# Side-chain swaps in an antibody against Transmembrane protein 120B-like

The target was Transmembrane protein 120B-like from Acetobacter orientalis, possibly a single domain: MSALPPDLRCPIQLRVQRARRIGVLRAMADAHFINADRATEYAKGCTATSNPDGAASWQRMSGHYRQEAETFRQEADKLERLQ

The starting antibody Fv, its heavy and light chains each numbered sequentially: VH: EVQLVQSGAEVKKPGASVKVSCKASGYNFLVSRIHWVRQAPGQGLEWIGYIVPAVGTTTYRRKFQGRVTMTADTSTSTVYMELSSLRSEDTAVYYCARSSVYGISQQFDYWGQGTLVTVSS VL: DVQVTQSPSSLSASVGDRVTITCRSSQSFPDSFGDSGLSWYLHKPGKAPQLLIYEASNRASGVPDRFSGSGSGTDFTLTISSLQPEDFATYYCQQDFGYPWTFGQGTKVEIK

Modelled complex:
Amino acid sequence: MSALPPDLRCPIQLRVQRARRIGVLRAMADAHFINADRATEYAKGCTATSNPDGAASWQRMSGHYRQEAETFRQEADKLERLQ
Amino acid sequence: EVQLVQSGAEVKKPGASVKVSCKASGYNFLVSRIHWVRQAPGQGLEWIGYIVPAVGTTTYRRKFQGRVTMTADTSTSTVYMELSSLRSEDTAVYYCARSSVYGISQQFDYWGQGTLVTVSS
Amino acid sequence: DVQVTQSPSSLSASVGDRVTITCRSSQSFPDSFGDSGLSWYLHKPGKAPQLLIYEASNRASGVPDRFSGSGSGTDFTLTISSLQPEDFATYYCQQDFGYPWTFGQGTKVEIK
Repeated sequence: MSALPPDLRCPIQLRVQRARRIGVLRAMADAHFINADRATEYAKGCTATSNPDGAASWQRMSGHYRQEAETFRQEADKLERLQ
Repeated sequence: EVQLVQSGAEVKKPGASVKVSCKASGYNFLVSRIHWVRQAPGQGLEWIGYIVPAVGTTTYRRKFQGRVTMTADTSTSTVYMELSSLRSEDTAVYYCARSSVYGISQQFDYWGQGTLVTVSS
Repeated sequence: DVQVTQSPSSLSASVGDRVTITCRSSQSFPDSFGDSGLSWYLHKPGKAPQLLIYEASNRASGVPDRFSGSGSGTDFTLTISSLQPEDFATYYCQQDFGYPWTFGQGTKVEIK
């Protein structure tokens, strides 16, 4: 059983919950940066095969993934400052 | 069991707005994208956009930019899609659908039951 | 935008028939990471669409073995090896080669 009184366990549980959320947000950001890099490579492939519409589409997606990645990172950084 | 449950059918006049809800359960709502896809009578499926509930960011198909707004309420695990300046061609069944935030592929593994929106005078 | 076109638009078949539906993309992408692909959905009247196949050939969870997907580049195929009564539905392909994501026009599979 827990060695801590219930009122002391509440602060510990909040820290654990915050740490888990920070980890999830950073994993989501990392995945999005990888996907943005992949989208950039697909855009280069479209350019190499004379497909300008495809190239433009993948470049827009690369930009979207980077923007989402930065948003996840910023939220994680914000939560980390509260630790 | 993952579920997406949508609000009921709506009848609207041209020029009005409609707001459809999609309540998620059975998974971590914050680790997903929620898409909206519609089907007009006799037509195929048309992607509208998505929202990422974890941070509230949205991406809309250009056709709908300026008329659609998506929001998320994390306390109720609910996404809303509002479509304004309705026209008769907006008559359709509107679906919410989930995809993973981790993959580059956007396959929709779970769908809501659909919401019929009828726009008529 | 990348367009996908299904063939046929409709077909009539009997229980037990082998059914083949094709989806052709207006564009092809280099497949350097193996990520780009095509998804297939089943849609019955009054029900939500159901994911059948993702990334061209992977069956979604709970999808029977009679459903299979194949193809690469611009040409993709959904095959139902032995049609069952519950398989009469409309089938859609969906591409993720380029933003925005688009669906084929649908293939209605009807009872003969």

Every structure and binding effect here was computed rather than measured.

## Heavy Val31→Trp/Tyr50→Arg, light Tyr99→Leu

These swaps made the binder far less sticky in the prediction than the start, our first reference. Heavy Tyr50 had hydrogen-bonded to target Glu68, and light Tyr99 had rested against target Arg60 and Met61. Losing those rings may have mattered, but the candidate could not be placed reliably.

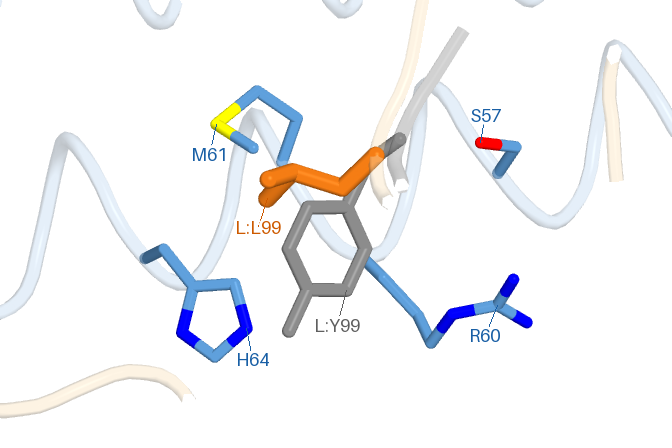
Light Tyr99→Leu overlaid on the earlier pose near target Arg60 and Met61, with the old side chain gray, the new orange and target residues blue. Dashes in these pictures mark polar contacts in a single prediction; some don't hold up in repeat predictions, and the text doesn't count them.

## Light Pro30→Leu/Gly98→Glu

Let's talk about this pair: it helped predicted binding and became the reference. Light Glu98 reached where glycine could not, hydrogen-bonding to target Ser57, packing against Met61 and forming a salt bridge with Arg60. Light Leu30 only grazed target Cys46, so the glutamate seemed the likelier contributor.

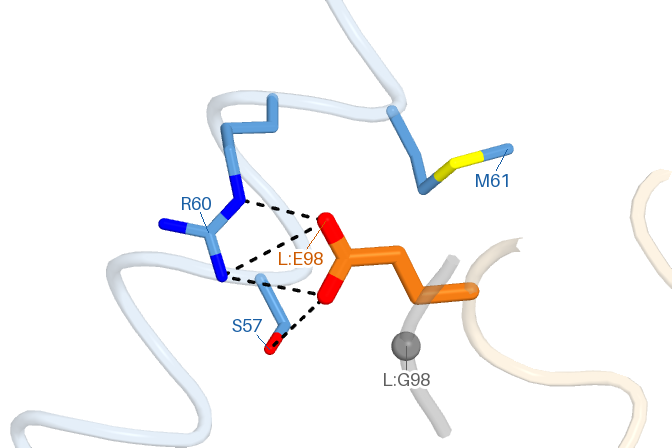
Light Gly98→Glu near target Ser57, Arg60 and Met61, with the old binder overlaid on the new pose.

## Heavy Val31→Ile/Arg33→Ser

For these swaps, the predicted outcome was a large loss of affinity. Heavy Ile31 brushed target Val24 and Met28 just as valine had. Heavy Ser33, however, gave up arginine's hydrogen bond to target His32 and salt bridge with Glu68, probably because serine is short and uncharged.

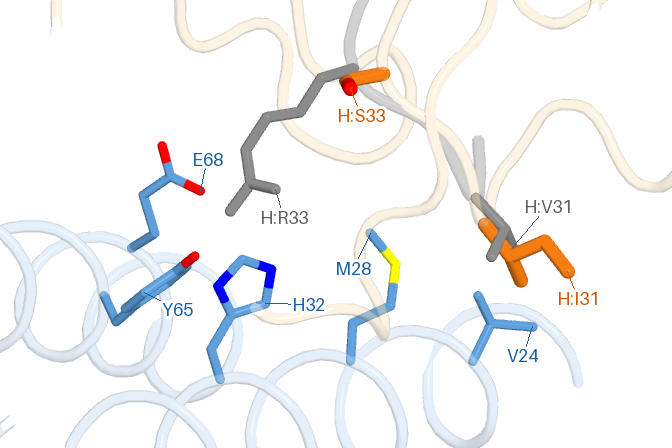
Heavy Val31→Ile/Arg33→Ser near target Val24, Met28, His32 and Glu68.

## Heavy Val101→Ser/Ile104→Ser

Against the reference, this candidate was predicted to underperform badly. Heavy Val101 had touched target Met28, while heavy Ile104 had nestled in a target pocket of Asn35, Arg38, Ala39, Tyr42, Trp58 and Tyr65. Small, polar serines plausibly left those surfaces uncovered, though no dependable pose emerged.

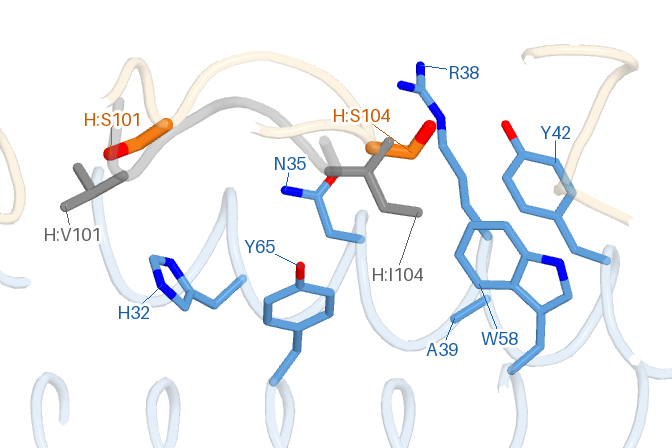
Heavy Val101→Ser/Ile104→Ser overlaid on the earlier pose near target His32, Tyr42, Trp58 and Tyr65.

## Heavy Tyr102→Phe/Ile104→Thr, light Glu98→Asp

Together, these rendered the modelled binder much less sticky. Heavy Thr104 stopped packing against the pocket's aromatic residues, and the shorter light Asp98 kept its salt bridge to target Arg60 but lost Met61. Heavy Phe102 preserved tyrosine's packing, which suggested that the damage lay mainly with the other two.

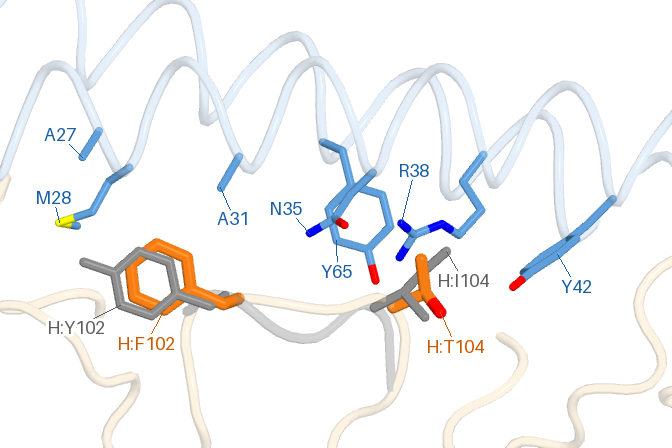
Heavy Tyr102→Phe/Ile104→Thr near target Met28, Ala31, Asn35 and Arg38.

## Heavy Ile104→Val, light Leu30→Gln

Consider this pair next: it hurt predicted binding. Heavy Val104, one carbon smaller, kept most of the pocket but lost target Ala39, while light Gln30 made only glancing contacts. A less completely filled pocket was one plausible reason, although neighbouring loop contacts also shifted.

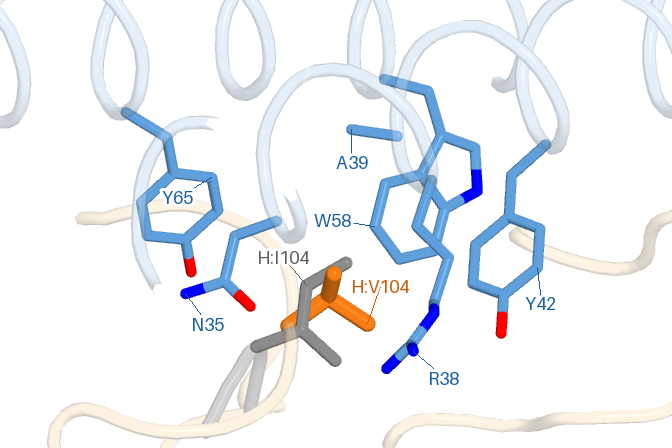
Heavy Ile104→Val near target Ala39, Tyr42, Trp58 and Tyr65.

## Heavy Arg33→Ser, light Phe29→Trp

The computed result here was a steep drop in affinity. Light Trp29 gained packing against target Ser57 and Trp58, but heavy Ile104 lost touch with target Ala39 and Trp58. Heavy Ser33 again lacked the links to target His32 and Glu68, strengthening the suspicion that the arginine mattered.

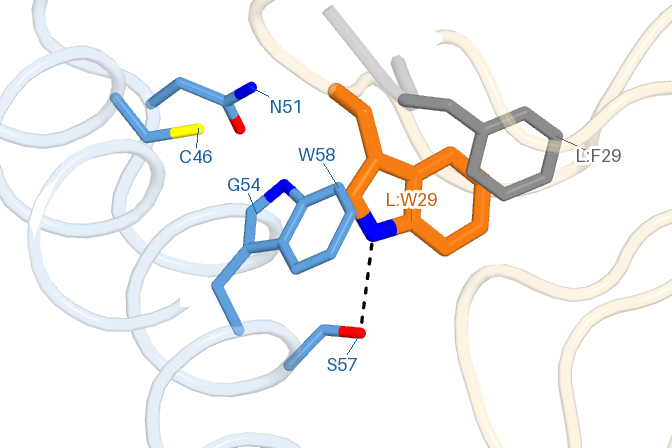
Light Phe29→Trp near target Gly54, Ser57 and Trp58.

## Heavy Asn28→Asp/Leu30→Ile/Ile104→Phe

This candidate outperformed the reference in predicted binding and replaced it. Heavy Asp28 brought a negative charge that paired with target Arg20, and heavy Ile30 settled against target Val24. Heavy Phe104 kept all of isoleucine's partners, its ring presumably suiting the aromatic pocket. Any of the three could have contributed.

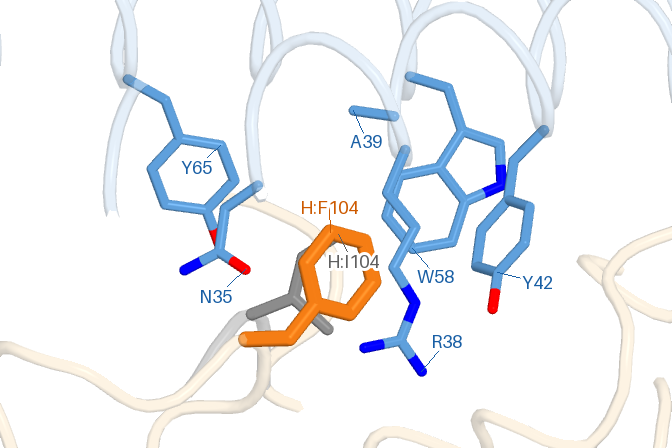
Heavy Ile104→Phe near target Tyr42, Trp58 and Tyr65.

## Heavy Phe104→Tyr, light Ser32→Val/Asp35→Glu

These swaps left the binder far less sticky, as modelled. Heavy Tyr104 lost packing against target Ala39, Trp58 and Tyr65, perhaps because its hydroxyl fitted poorly in a hydrophobic space. Light Val32 added contact with target Glu41, while light Glu35 kept the salt bridge to target Arg38 but left Tyr42.

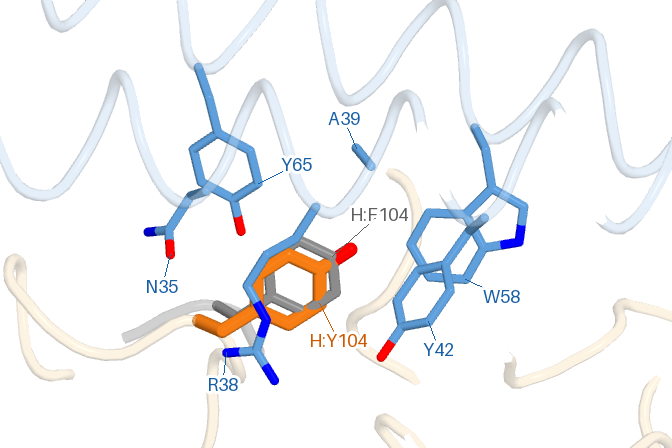
Heavy Phe104→Tyr near target Ala39, Trp58 and Tyr65.

## Heavy Phe104→Thr, light Phe29→Val/Asp35→Trp

Now take this set, which greatly hurt predicted binding. It removed the pocket-filling heavy Phe104, the light Phe29 ring beside target Trp58, and the light Asp35 charge facing target Arg38. Each loss could have been costly, but without a trustworthy pose the new contacts remained unknown.

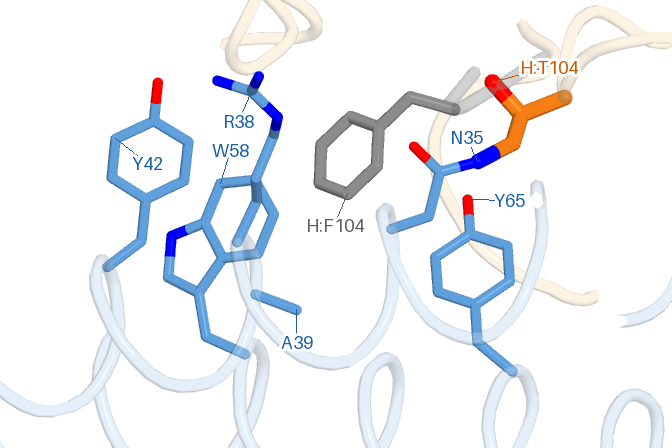
Heavy Phe104→Thr near target Arg38, Tyr42, Trp58 and Tyr65.

## Heavy Tyr102→Phe, light Tyr99→Phe

For this pair, the prediction was essentially no change in affinity, and the reference stayed. Heavy Phe102 still lay against target Ala27 and Met28, and light Phe99 against target Met61 and His64. Both hydroxyls seemed dispensable. Light Asp35 also lost its salt bridge to target Arg38 without evident cost.

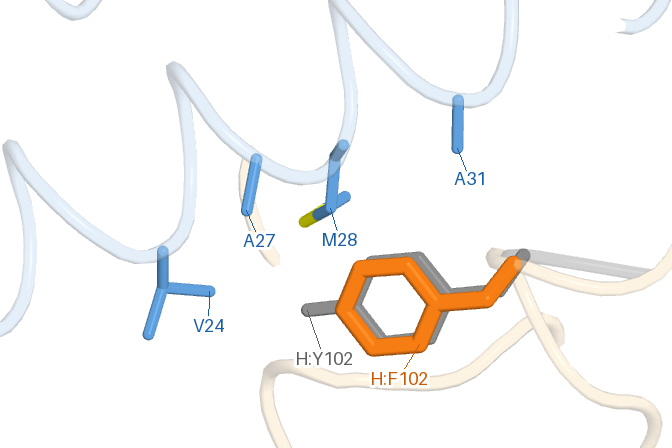
Heavy Tyr102→Phe near target Ala27, Met28 and Ala31.

## Heavy Asp28→Ser/Tyr50→Gly/Thr57→Phe

This candidate fell short of the reference in computed binding. Heavy Phe57 spread across target His64, Gln67, Glu68 and Thr71. But heavy Ser28 surrendered the salt bridge to target Arg20, and heavy Gly50 the hydrogen bonds to target His64 and Glu68. Added packing apparently could not repay those polar losses.

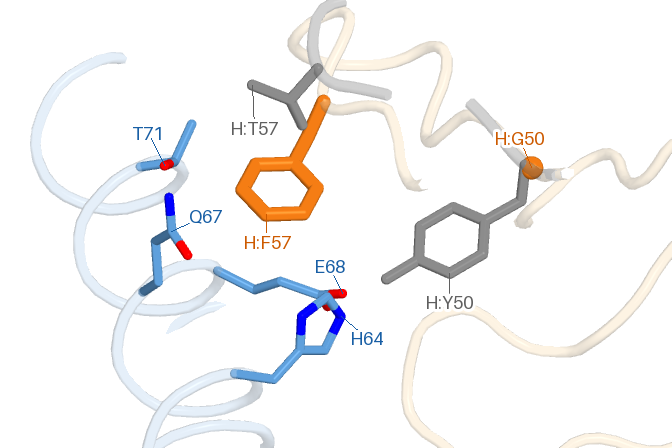
Heavy Tyr50→Gly/Thr57→Phe near target His64, Gln67, Glu68 and Thr71.

## Heavy Gln106→Phe, light Leu30→Gly

These swaps made the binder stickier in the prediction, and both entered the reference. Heavy Gln106 had made no lasting contact, whereas phenylalanine packed against target Met61 and Tyr65, probably extending the hydrophobic interface. Light Gly30 only skimmed target Cys46 and Asn51, but its flexibility may have enabled the new backbone hydrogen bond from light Phe29 to target Trp58.

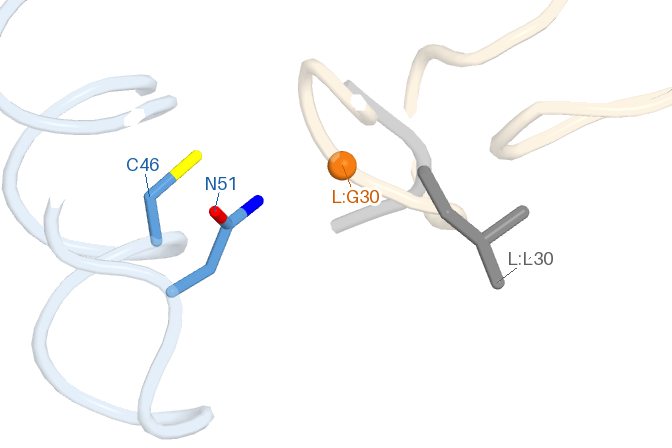
Light Leu30→Gly near target Cys46 and Asn51.

## Heavy Tyr102→Phe, light Phe33→Tyr

Let's turn to this exchange of hydroxyls: it hardly changed predicted binding and was not kept. Heavy Phe102 held on to target Ala27 and Met28, and light Tyr33 to target Tyr42. Either ring seemed adequate at both positions.

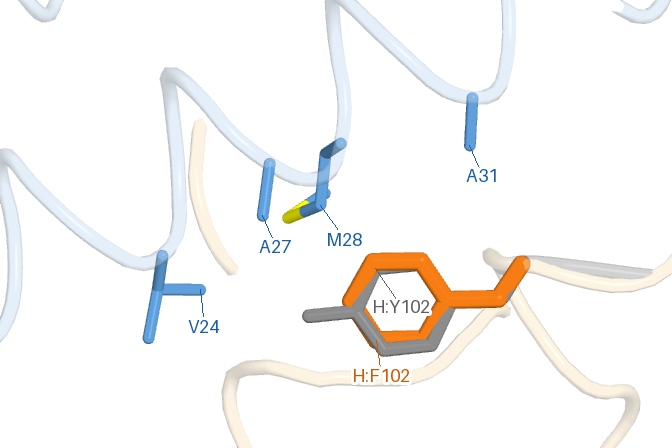
Heavy Tyr102→Phe beside target Val24, Ala27 and Met28.

## Heavy Tyr102→Phe, light Ser36→Ile

The expected affinity for this pair was about the same, so the reference stood. Heavy Phe102 again preserved the ring's packing. Neither serine nor isoleucine at light 36 engaged the target steadily, so the extra hydrophobic bulk probably had nothing to cover.

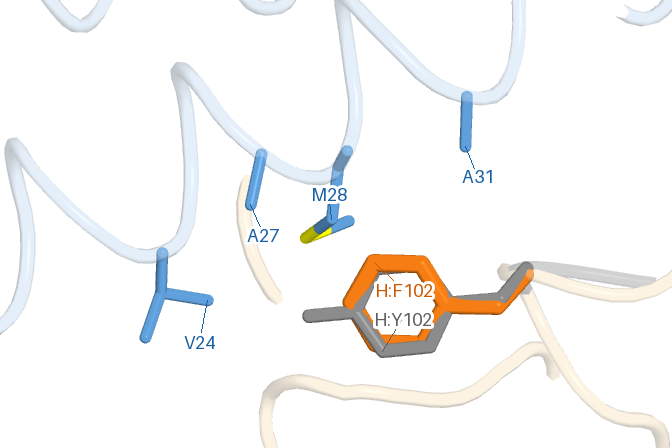
Heavy Tyr102→Phe with target Val24, Ala27, Met28 and Ala31.

## Heavy Gly103→Thr, light Phe33→Tyr/Ser36→Ile

This candidate roughly matched the reference in predicted binding and was not adopted. Heavy Thr103 kept the hydrogen bond to target Asn35, presumably because it ran through the backbone. Light Ile36 still found no steady partner, and light Tyr33 lost target Tyr42 without apparent penalty.

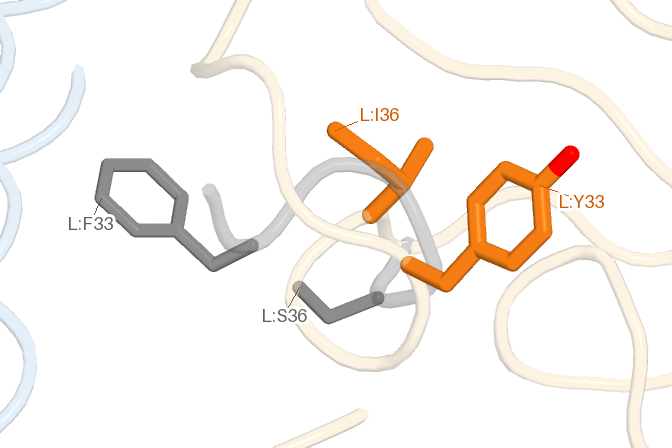
Light Phe33→Tyr/Ser36→Ile, with the old binder overlaid on the new pose and no target residue close enough to draw.

## The design and what this target wanted

The best design combined heavy Asn28→Asp/Leu30→Ile/Ile104→Phe/Gln106→Phe with light Pro30→Gly/Gly98→Glu. It was predicted to bind far better than the start, through a confidently modelled interface.

Its sequence: VH: EVQLVQSGAEVKKPGASVKVSCKASGYDFIVSRIHWVRQAPGQGLEWIGYIVPAVGTTTYRRKFQGRVTMTADTSTSTVYMELSSLRSEDTAVYYCARSSVYGFSFQFDYWGQGTLVTVSS VL: DVQVTQSPSSLSASVGDRVTITCRSSQSFGDSFGDSGLSWYLHKPGKAPQLLIYEASNRASGVPDRFSGSGSGTDFTLTISSLQPEDFATYYCQQDFEYPWTFGQGTKVEIK

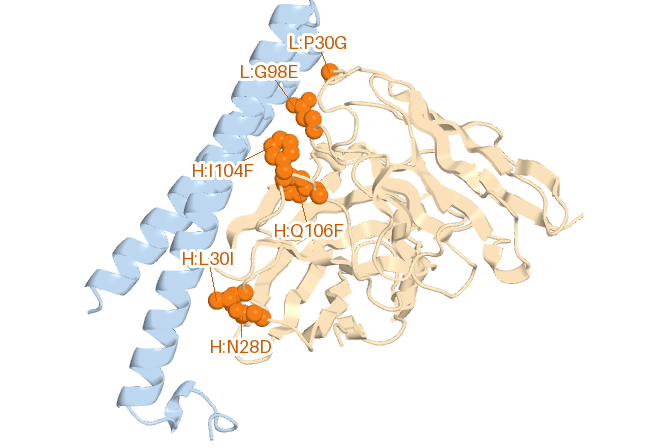
The final complex, target pale blue and binder pale orange, with side chains that differ from the start as orange spheres.

The predictions favored a hydrophobic centre: phenylalanine at heavy 104 among target Tyr42, Trp58 and Tyr65, and another at heavy 106 against target Met61 and Tyr65. Either phenylalanine or tyrosine served at heavy 102 and light 99.

Around that centre, they favored complementary charges, pairing heavy Arg33 with target Glu68, heavy Asp28 with target Arg20, and light Glu98 with target Arg60. Heavy Tyr50 added hydrogen bonds to target His64 and Glu68.

Because the swaps always came in groups, these preferences remained inferences. With that caution, the predictions argued against shortening heavy Arg33 to serine, giving up heavy Tyr50, or putting a smaller or hydroxyl-bearing side chain at heavy 104.